# A nanobody against MipZ

The starting design was a 126-residue nanobody (VHH) directed at MipZ, a division plane positioning ATPase from Enterobacteriaceae.

Target sequence: MAILAVGNGKGGVGKTTTSFNIVCELKPQRVIDIDISGGISICNNFRDDGKKLPITIPQTTEELIELLKTGDEPDSLVIVDCGGFDSQFTRIALAAADLIIAPTNETFFDLVGAREFNQTLQEISQQVGREIYGHMFFCKVPASKKHYPNMQDMVEHSTNLKLLESRVSALNEHHINQFRGLGVTELPATAYSRAGKEIRALCAEIKSLLQHQ

Starting nanobody: QVQLVESGGGLVQPGGSLRLSCAASGFRKFNNVMNWVRQPPGKGLEWVSGISVNGKTKTYADSVEGRFTIIRDNDKKMVYLQMTSLKTEDTAVYYCAKDPYGLGMPSGDVRYLDSEGQGTQVTVSS

Predicted starting complex, target first:
Amino acid sequence: MAILAVGNGKGGVGKTTTSFNIVCELKPQRVIDIDISGGISICNNFRDDGKKLPITIPQTTEELIELLKTGDEPDSLVIVDCGGFDSQFTRIALAAADLIIAPTNETFFDLVGAREFNQTLQEISQQVGREIYGHMFFCKVPASKKHYPNMQDMVEHSTNLKLLESRVSALNEHHINQFRGLGVTELPATAYSRAGKEIRALCAEIKSLLQHQ
Amino acid sequence: QVQLVESGGGLVQPGGSLRLSCAASGFRKFNNVMNWVRQPPGKGLEWVSGISVNGKTKTYADSVEGRFTIIRDNDKKMVYLQMTSLKTEDTAVYYCAKDPYGLGMPSGDVRYLDSEGQGTQVTVSS
Repeated sequence: MAILAVGNGKGGVGKTTTSFNIVCELKPQRVIDIDISGGISICNNFRDDGKKLPITIPQTTEELIELLKTGDEPDSLVIVDCGGFDSQFTRIALAAADLIIAPTNETFFDLVGAREFNQTLQEISQQVGREIYGHMFFCKVPASKKHYPNMQDMVEHSTNLKLLESRVSALNEHHINQFRGLGVTELPATAYSRAGKEIRALCAEIKSLLQHQ
Repeated sequence: QVQLVESGGGLVQPGGSLRLSCAASGFRKFNNVMNWVRQPPGKGLEWVSGISVNGKTKTYADSVEGRFTIIRDNDKKMVYLQMTSLKTEDTAVYYCAKDPYGLGMPSGDVRYLDSEGQGTQVTVSS
């Protein structure tokens, strides 16, 4: 029983593509789409009727809270796709989540976004009286680049941020199946590519963190 | 399967004391902001008190401040409401409620509180 929140900084770093790939791989019992773009819901519309993902866009805070209660059920997984803006819906999701992940890169605006995200997490942590951590991961990065000293230093010196080991490279395979409403791991041609391996590795790291060993 | 079970209510005279208990079960982690709310006869829910996860922040409605004390024991998954100097207007059904989002505690907004129990009746009468 778990709630995973996928957050976004202000920089726009391929969150919709990565969120959709995570949902397709993890196959949660419920997906809550609170990103104003609605991108994962749009991708879902292209899926065959028998293969629709259980995605809901809540219209009210009360509906959002009711949907989040699914994460209290045994063996359930709820994924919340959060928007790139700080809203009451996003703050509710961050407070409720068992794990928060967020894609990032190393541009100046990614660093600004990470600092603001850390501040939001600090505020929520103080409000509820427990520490809430955001787990950043590099997204849309060159496959060959290993060091991101500015973002790594930012995360290391942030009270409420951590850095995942998994990374998502800038590879076409991550989004090529979206026209069919499919994630990278759902077709053989892409599932065994580097992109497919990256998403499976990220999802394995997510599962490990949700289990607490 | 999360359950909140309230107890400790009863009939008491004005000026008396009671201690309400809330037993939480079915949580993997007892990491929610917790609150007491009450429903006076023929009226809607009204917020009474809230307590942060670490117990360091406690808030009270103006009508009960100085008379009621909220306490939590995270190891035993218990929340308590120690009530003293009880008045007839304290007559109500009292409910324990979780606020997993921390949204209701600073404002007293019951819309964000999640109450699952049957409550415990407190009657203050001579």

All structures and binding outcomes here came from computation, and none was measured. Numbering runs sequentially along each chain and follows no antibody scheme.

The binder's CDR3 loop lay across the target's helices, with Y101 against I65, L68, I92 and A96, L103 against I92, and Y112 against T61 and I65. Binder K98 and D114 formed salt bridges with target D72 and K69, respectively. In CDR2, V53 and N54 paired backbone to backbone with target V128 and G129. Each trial was built on, and compared with, the best design so far, called the reference.

## CDR3 and the rim of the site

Trial 1 made the replacement P106->G, at a binder proline with no lasting target contact. For this variant, predicted affinity stayed level with the reference. Glycine made no contact either, and its extra flexibility apparently brought no benefit, so it was not kept.

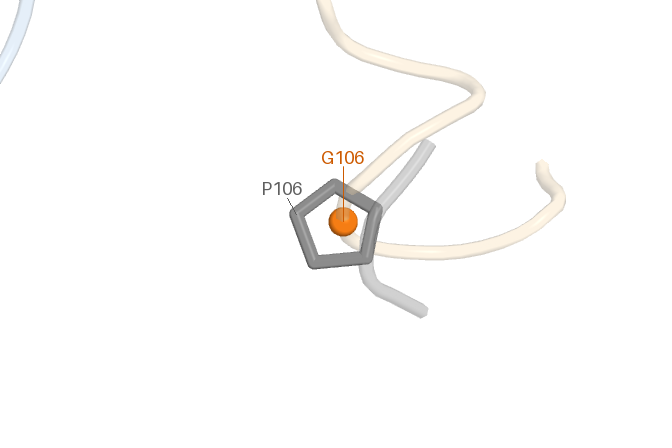
P106->G, with the old side chain gray and the new one orange; target residues, blue in close-ups, were too distant to be drawn here. Only one of the repeated predictions is pictured each time, with dashes for its possible hydrogen bonds; only those that persist from model to model count as bonds in the text.

Trial 2 combined K58->T, P106->Y and R111->K. Neither K58 nor P106 had held on to the target, and R111 had only grazed target E62. With the binder modified in this way, computed affinity rose greatly, and the variant became the reference. Y106 lay against target Q127 and hydrogen-bonded to its backbone, K111 formed a salt bridge with E62, and T58 stayed clear of the target. Binder Y101 gained a backbone hydrogen bond to Q127, while D114 exchanged its salt bridge with K69 for simple packing. The new links to Q127 and E62 may have helped, but the trial isolated no single replacement.

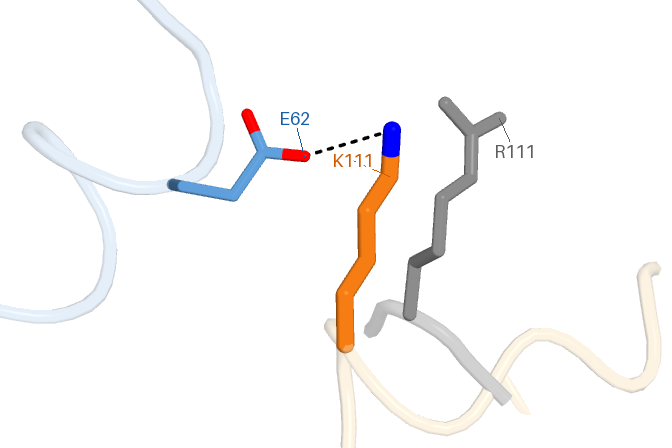
R111->K beside target E62.

Trial 3 tested M105->I, where the methionine had no stable contact with the target. Given this replacement, the model expected much weaker binding. Isoleucine only brushed target Q127. Some contacts formed elsewhere, but binder G102 lost its hydrogen bond to Q127, L103 left I92, and K111 lost its salt bridge. A side chain branched close to the backbone may have reshaped CDR3.

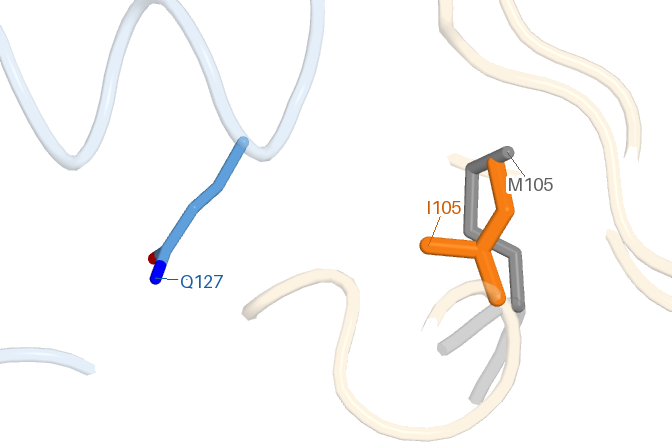
M105->I beside target Q127.

Trial 4 made R28->K in CDR1, where the arginine had lightly touched target M1. The variant's predicted affinity was about that of the reference. Lysine rested on target Q213, and binder D114 regained its salt bridge with K69. This edge of the site seemed to accept either long, basic side chain, and R28 stayed.

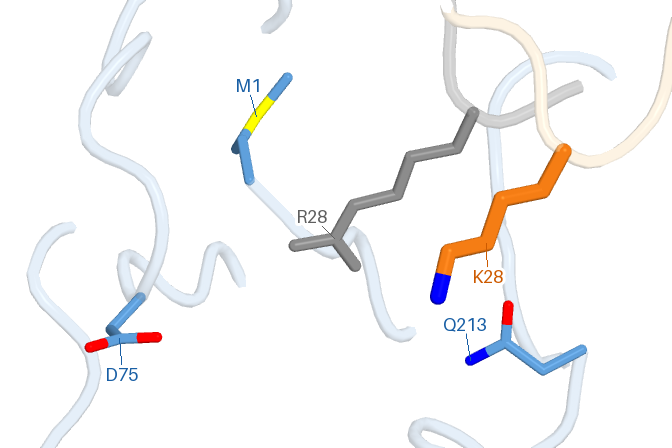
R28->K with target M1, D75 and Q213.

Trial 5 combined Y101->F, Y106->L and Y112->F. Y101 had sat among target I65, L68, I92 and A96, Y101 and Y106 had both hydrogen-bonded to Q127, and Y112 had touched I65. Through these replacements, modelled affinity fell sharply. The binder could not be placed reliably, so no new contacts could be read. Each position lost a tyrosine hydroxyl, and 106 also lost its ring, but which loss mattered was unresolved.

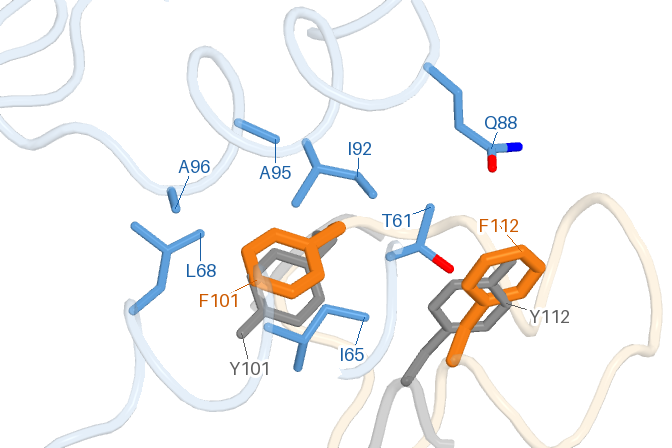
Y101->F and Y112->F with target T61, I65, L68, Q88, I92, A95 and A96.

## Around target V128, K69 and D72

Trial 6 introduced S52->T in CDR2, where serine had barely reached target V128 and G129. The model expected improved binding, and the replacement was carried forward. Threonine packed against V128, and the salt bridge from binder D114 to K69 returned. The slightly larger side chain probably filled space beside the paired backbones.

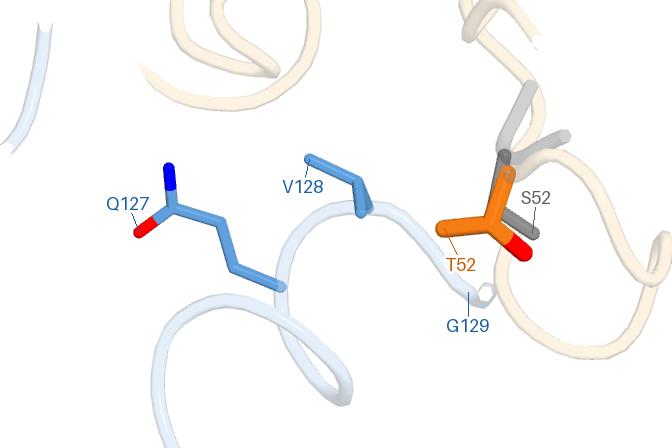
S52->T with target Q127, V128 and G129.

Trial 7 made D114->Q, replacing an aspartate that had lain against target K69 in a salt bridge. For this variant, predicted affinity rose, and it became the reference. Glutamine touched both I65 and K69 and hydrogen-bonded to the I65 backbone, while binder Y101 gained a hydrogen bond to target R91. Glutamine reaches farther than aspartate and can donate hydrogen bonds, which plausibly outweighed the lost charge pair.

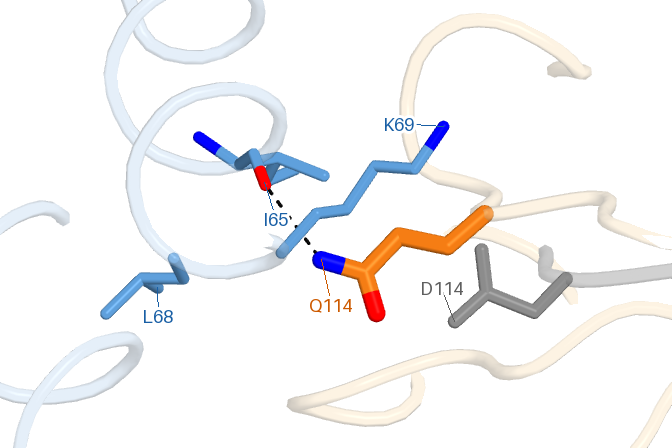
D114->Q with target I65, L68 and K69.

Trial 8 tested K29->Q, at a lysine that had rested on target Q213. The modified binder's computed affinity held steady, and K29 was retained. Glutamine hydrogen-bonded to target D72. Binder R28 formed a salt bridge with D72 and P100 met A96, but V2, R28 and N31 gave up other contacts. The gains and losses apparently cancelled.

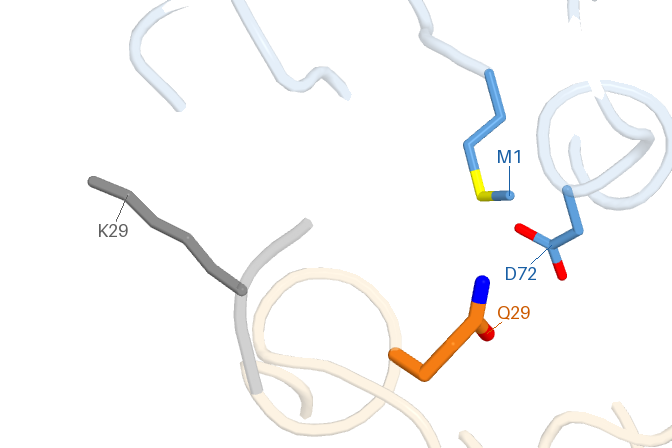
K29->Q with target M1 and D72, the old binder superimposed on the new pose.

Trial 9 made T52->N, where threonine had packed against target V128. Given asparagine, the model expected essentially unaltered binding, so T52 stayed. N52 leaned on target G129, and binder V53 took up contact with V128. Either residue, being somewhat larger than serine, seemed able to reach this stretch of the target.

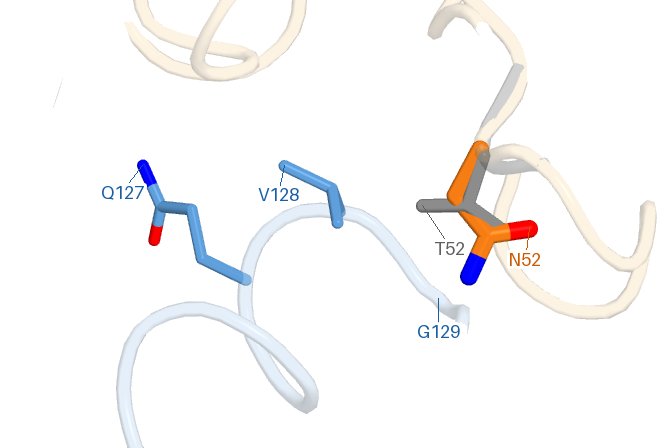
T52->N with target Q127, V128 and G129.

## The target's helical face and its edges

Trial 10 introduced Y112->R, where tyrosine had covered target T61 and I65. Predicted affinity fell relative to the reference. Arginine hydrogen-bonded to T61 and still touched I65, but binder K111 lost its salt bridge with E62 and L103 left Q88. A flexible cation next to K111 may have supported the loop less well than a flat ring.

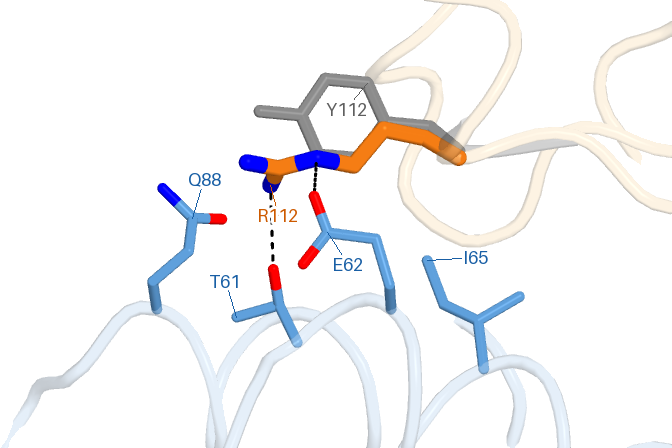
Y112->R with target T61, E62, I65 and Q88.

Trial 11 made K111->R, at the lysine paired with target E62. With the original residue restored, modelled affinity held steady, and the reference kept K111. Arginine made the same packing contact and salt bridge. Either positive residue evidently served, suggesting that the gain in trial 2 owed more to its other replacements.

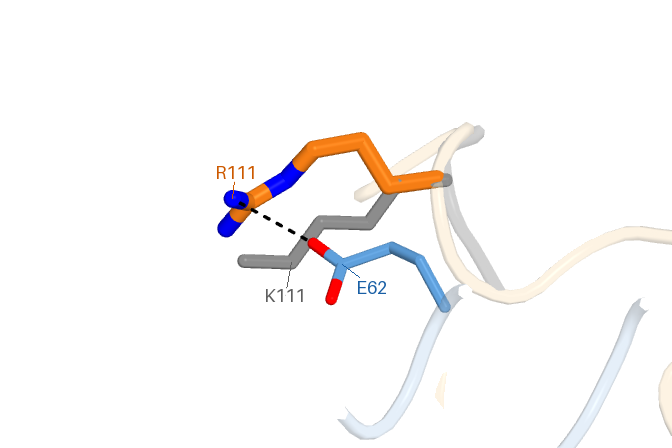
K111->R beside target E62.

Trial 12 combined T52->G, P100->Y and Q114->D. T52 had touched target V128, P100 had skimmed A95, A96 and V128, and Q114 had engaged I65 and K69. The model expected diminished binding. Y100 packed against I65, L68 and A96, but G52 scarcely reached V128, and D114 traded the I65 contacts for a salt bridge with K69. Trials 6 and 7 made losses at 52 and 114 plausible, leaving the effect of Y100 itself unknown.

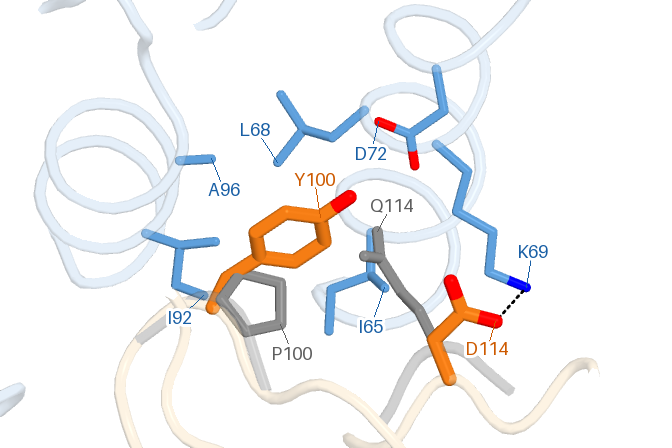
P100->Y and Q114->D with target I65, L68, K69, D72, I92 and A96.

Trial 13 tested L103->K, where leucine had lain against target Q88 and I92. For this variant, predicted affinity dropped. Lysine made only glancing contact with Q88 and Q127, and binder Y101 lost its hydrogen bond to R91. A charged tip probably suited the nonpolar surface of I92 poorly.

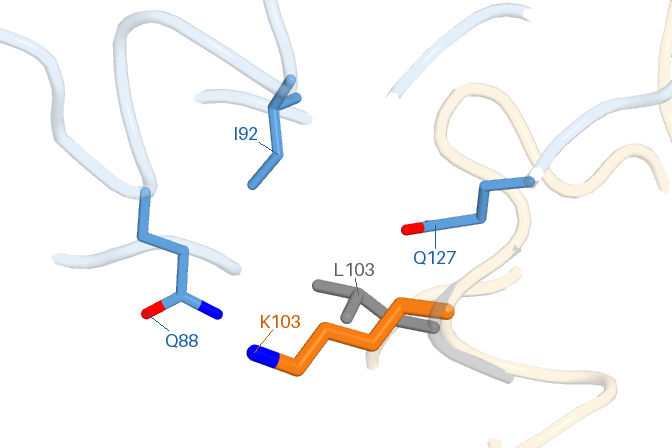
L103->K with target Q88, I92 and Q127.

Trial 14 combined T52->A, Y106->L and Y112->F. T52 had contacted target V128, Y106 had contacted Q127, and Y112 had spanned T61 and I65. With these changes, computed affinity fell steeply. A52 hardly touched the target, although binder V53 met V128. L106 still lay on Q127, and F112 kept only I65. Binder Y101 lost its bond to R91, and K111 its salt bridge. Several small losses may have added up. Y106->L and Y112->F had also appeared together in trial 5, which cast suspicion on the pair without separating them.

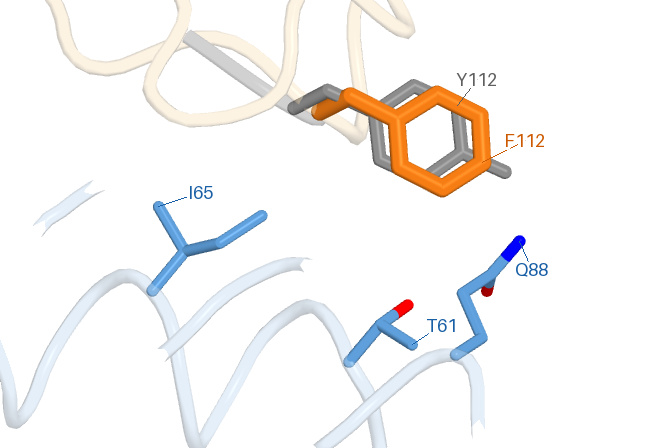
Y112->F with target T61, I65 and Q88.

Trial 15 made F27->Y, at a CDR1 residue with no persistent target contact. The model expected about the same binding, and F27 stayed. Tyrosine found no target partner either. Binder R28 lost a salt bridge with target D98, which suggested that this peripheral pair contributed little.

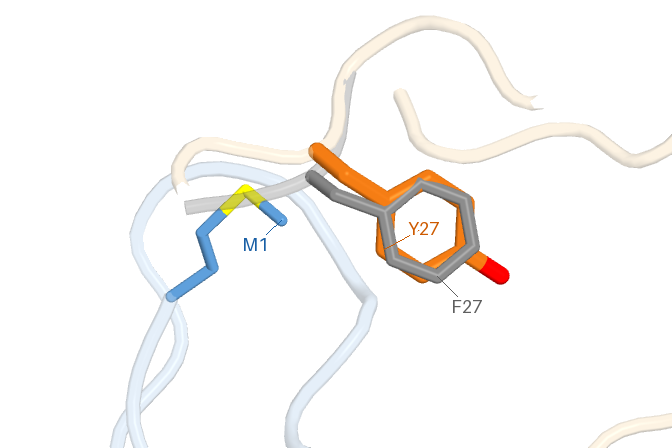
F27->Y near target M1.

Trial 16 introduced Q114->L, where glutamine had touched target I65 and K69 and bonded to the I65 backbone. The variant's predicted affinity fell below that of the reference. Leucine kept the packing but could not form the hydrogen bond, and binder R28, Y101 and L103 lost interactions with target L210, R91 and Q88, respectively. Together with the aspartate result, this pointed to glutamine's amide as the useful feature.

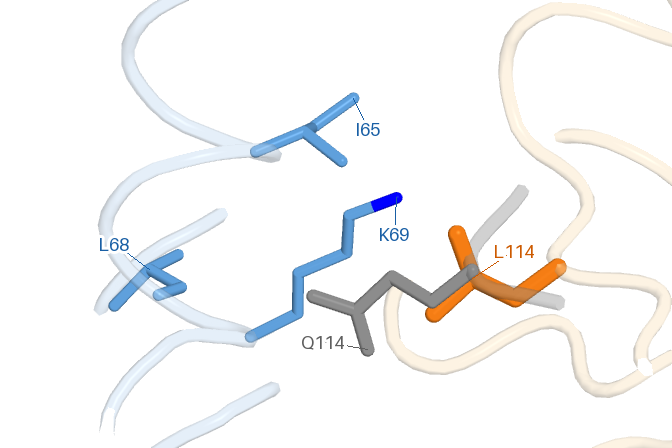
Q114->L with target I65, L68 and K69.

## The whole interface

The best design was the one from trial 7, carrying S52->T, K58->T, P106->Y, R111->K and D114->Q. It was predicted to bind far better than the starting nanobody, and its interface was modelled with confidence.

Final nanobody: QVQLVESGGGLVQPGGSLRLSCAASGFRKFNNVMNWVRQPPGKGLEWVSGITVNGKTTTYADSVEGRFTIIRDNDKKMVYLQMTSLKTEDTAVYYCAKDPYGLGMYSGDVKYLQSEGQGTQVTVSS

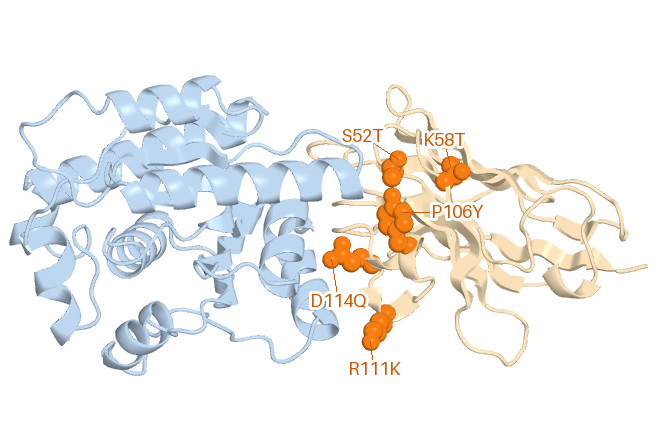
The final complex, with the target pale blue, the binder pale orange and side chains that differ from the start as orange spheres.

The predictions favored a binder that covered the target's helical face with aromatic and nonpolar CDR3 side chains: Y101 among R91, I92, A95, I124 and Q127, L103 on Q88 and I92, and Y112 on T61 and I65. Y106 rested on Q127, though neither it nor Y101 was tested alone. Around this core, they favored glutamine at binder position 114 to bond with the I65 backbone, and threonine or asparagine at 52, beside the backbone pairing of V53 and N54 with target V128 and G129. Lysine and arginine served equally at 111, opposite target E62, and binder positions 27 to 29 tolerated the modest changes tried.

They disfavored a positive charge at 103 or 112, aspartate or leucine at 114, and combinations that removed several interface tyrosines. They also weighed heavily against isoleucine at 105, where a residue with no lasting target contact appeared to support the loop that carried much of the interface.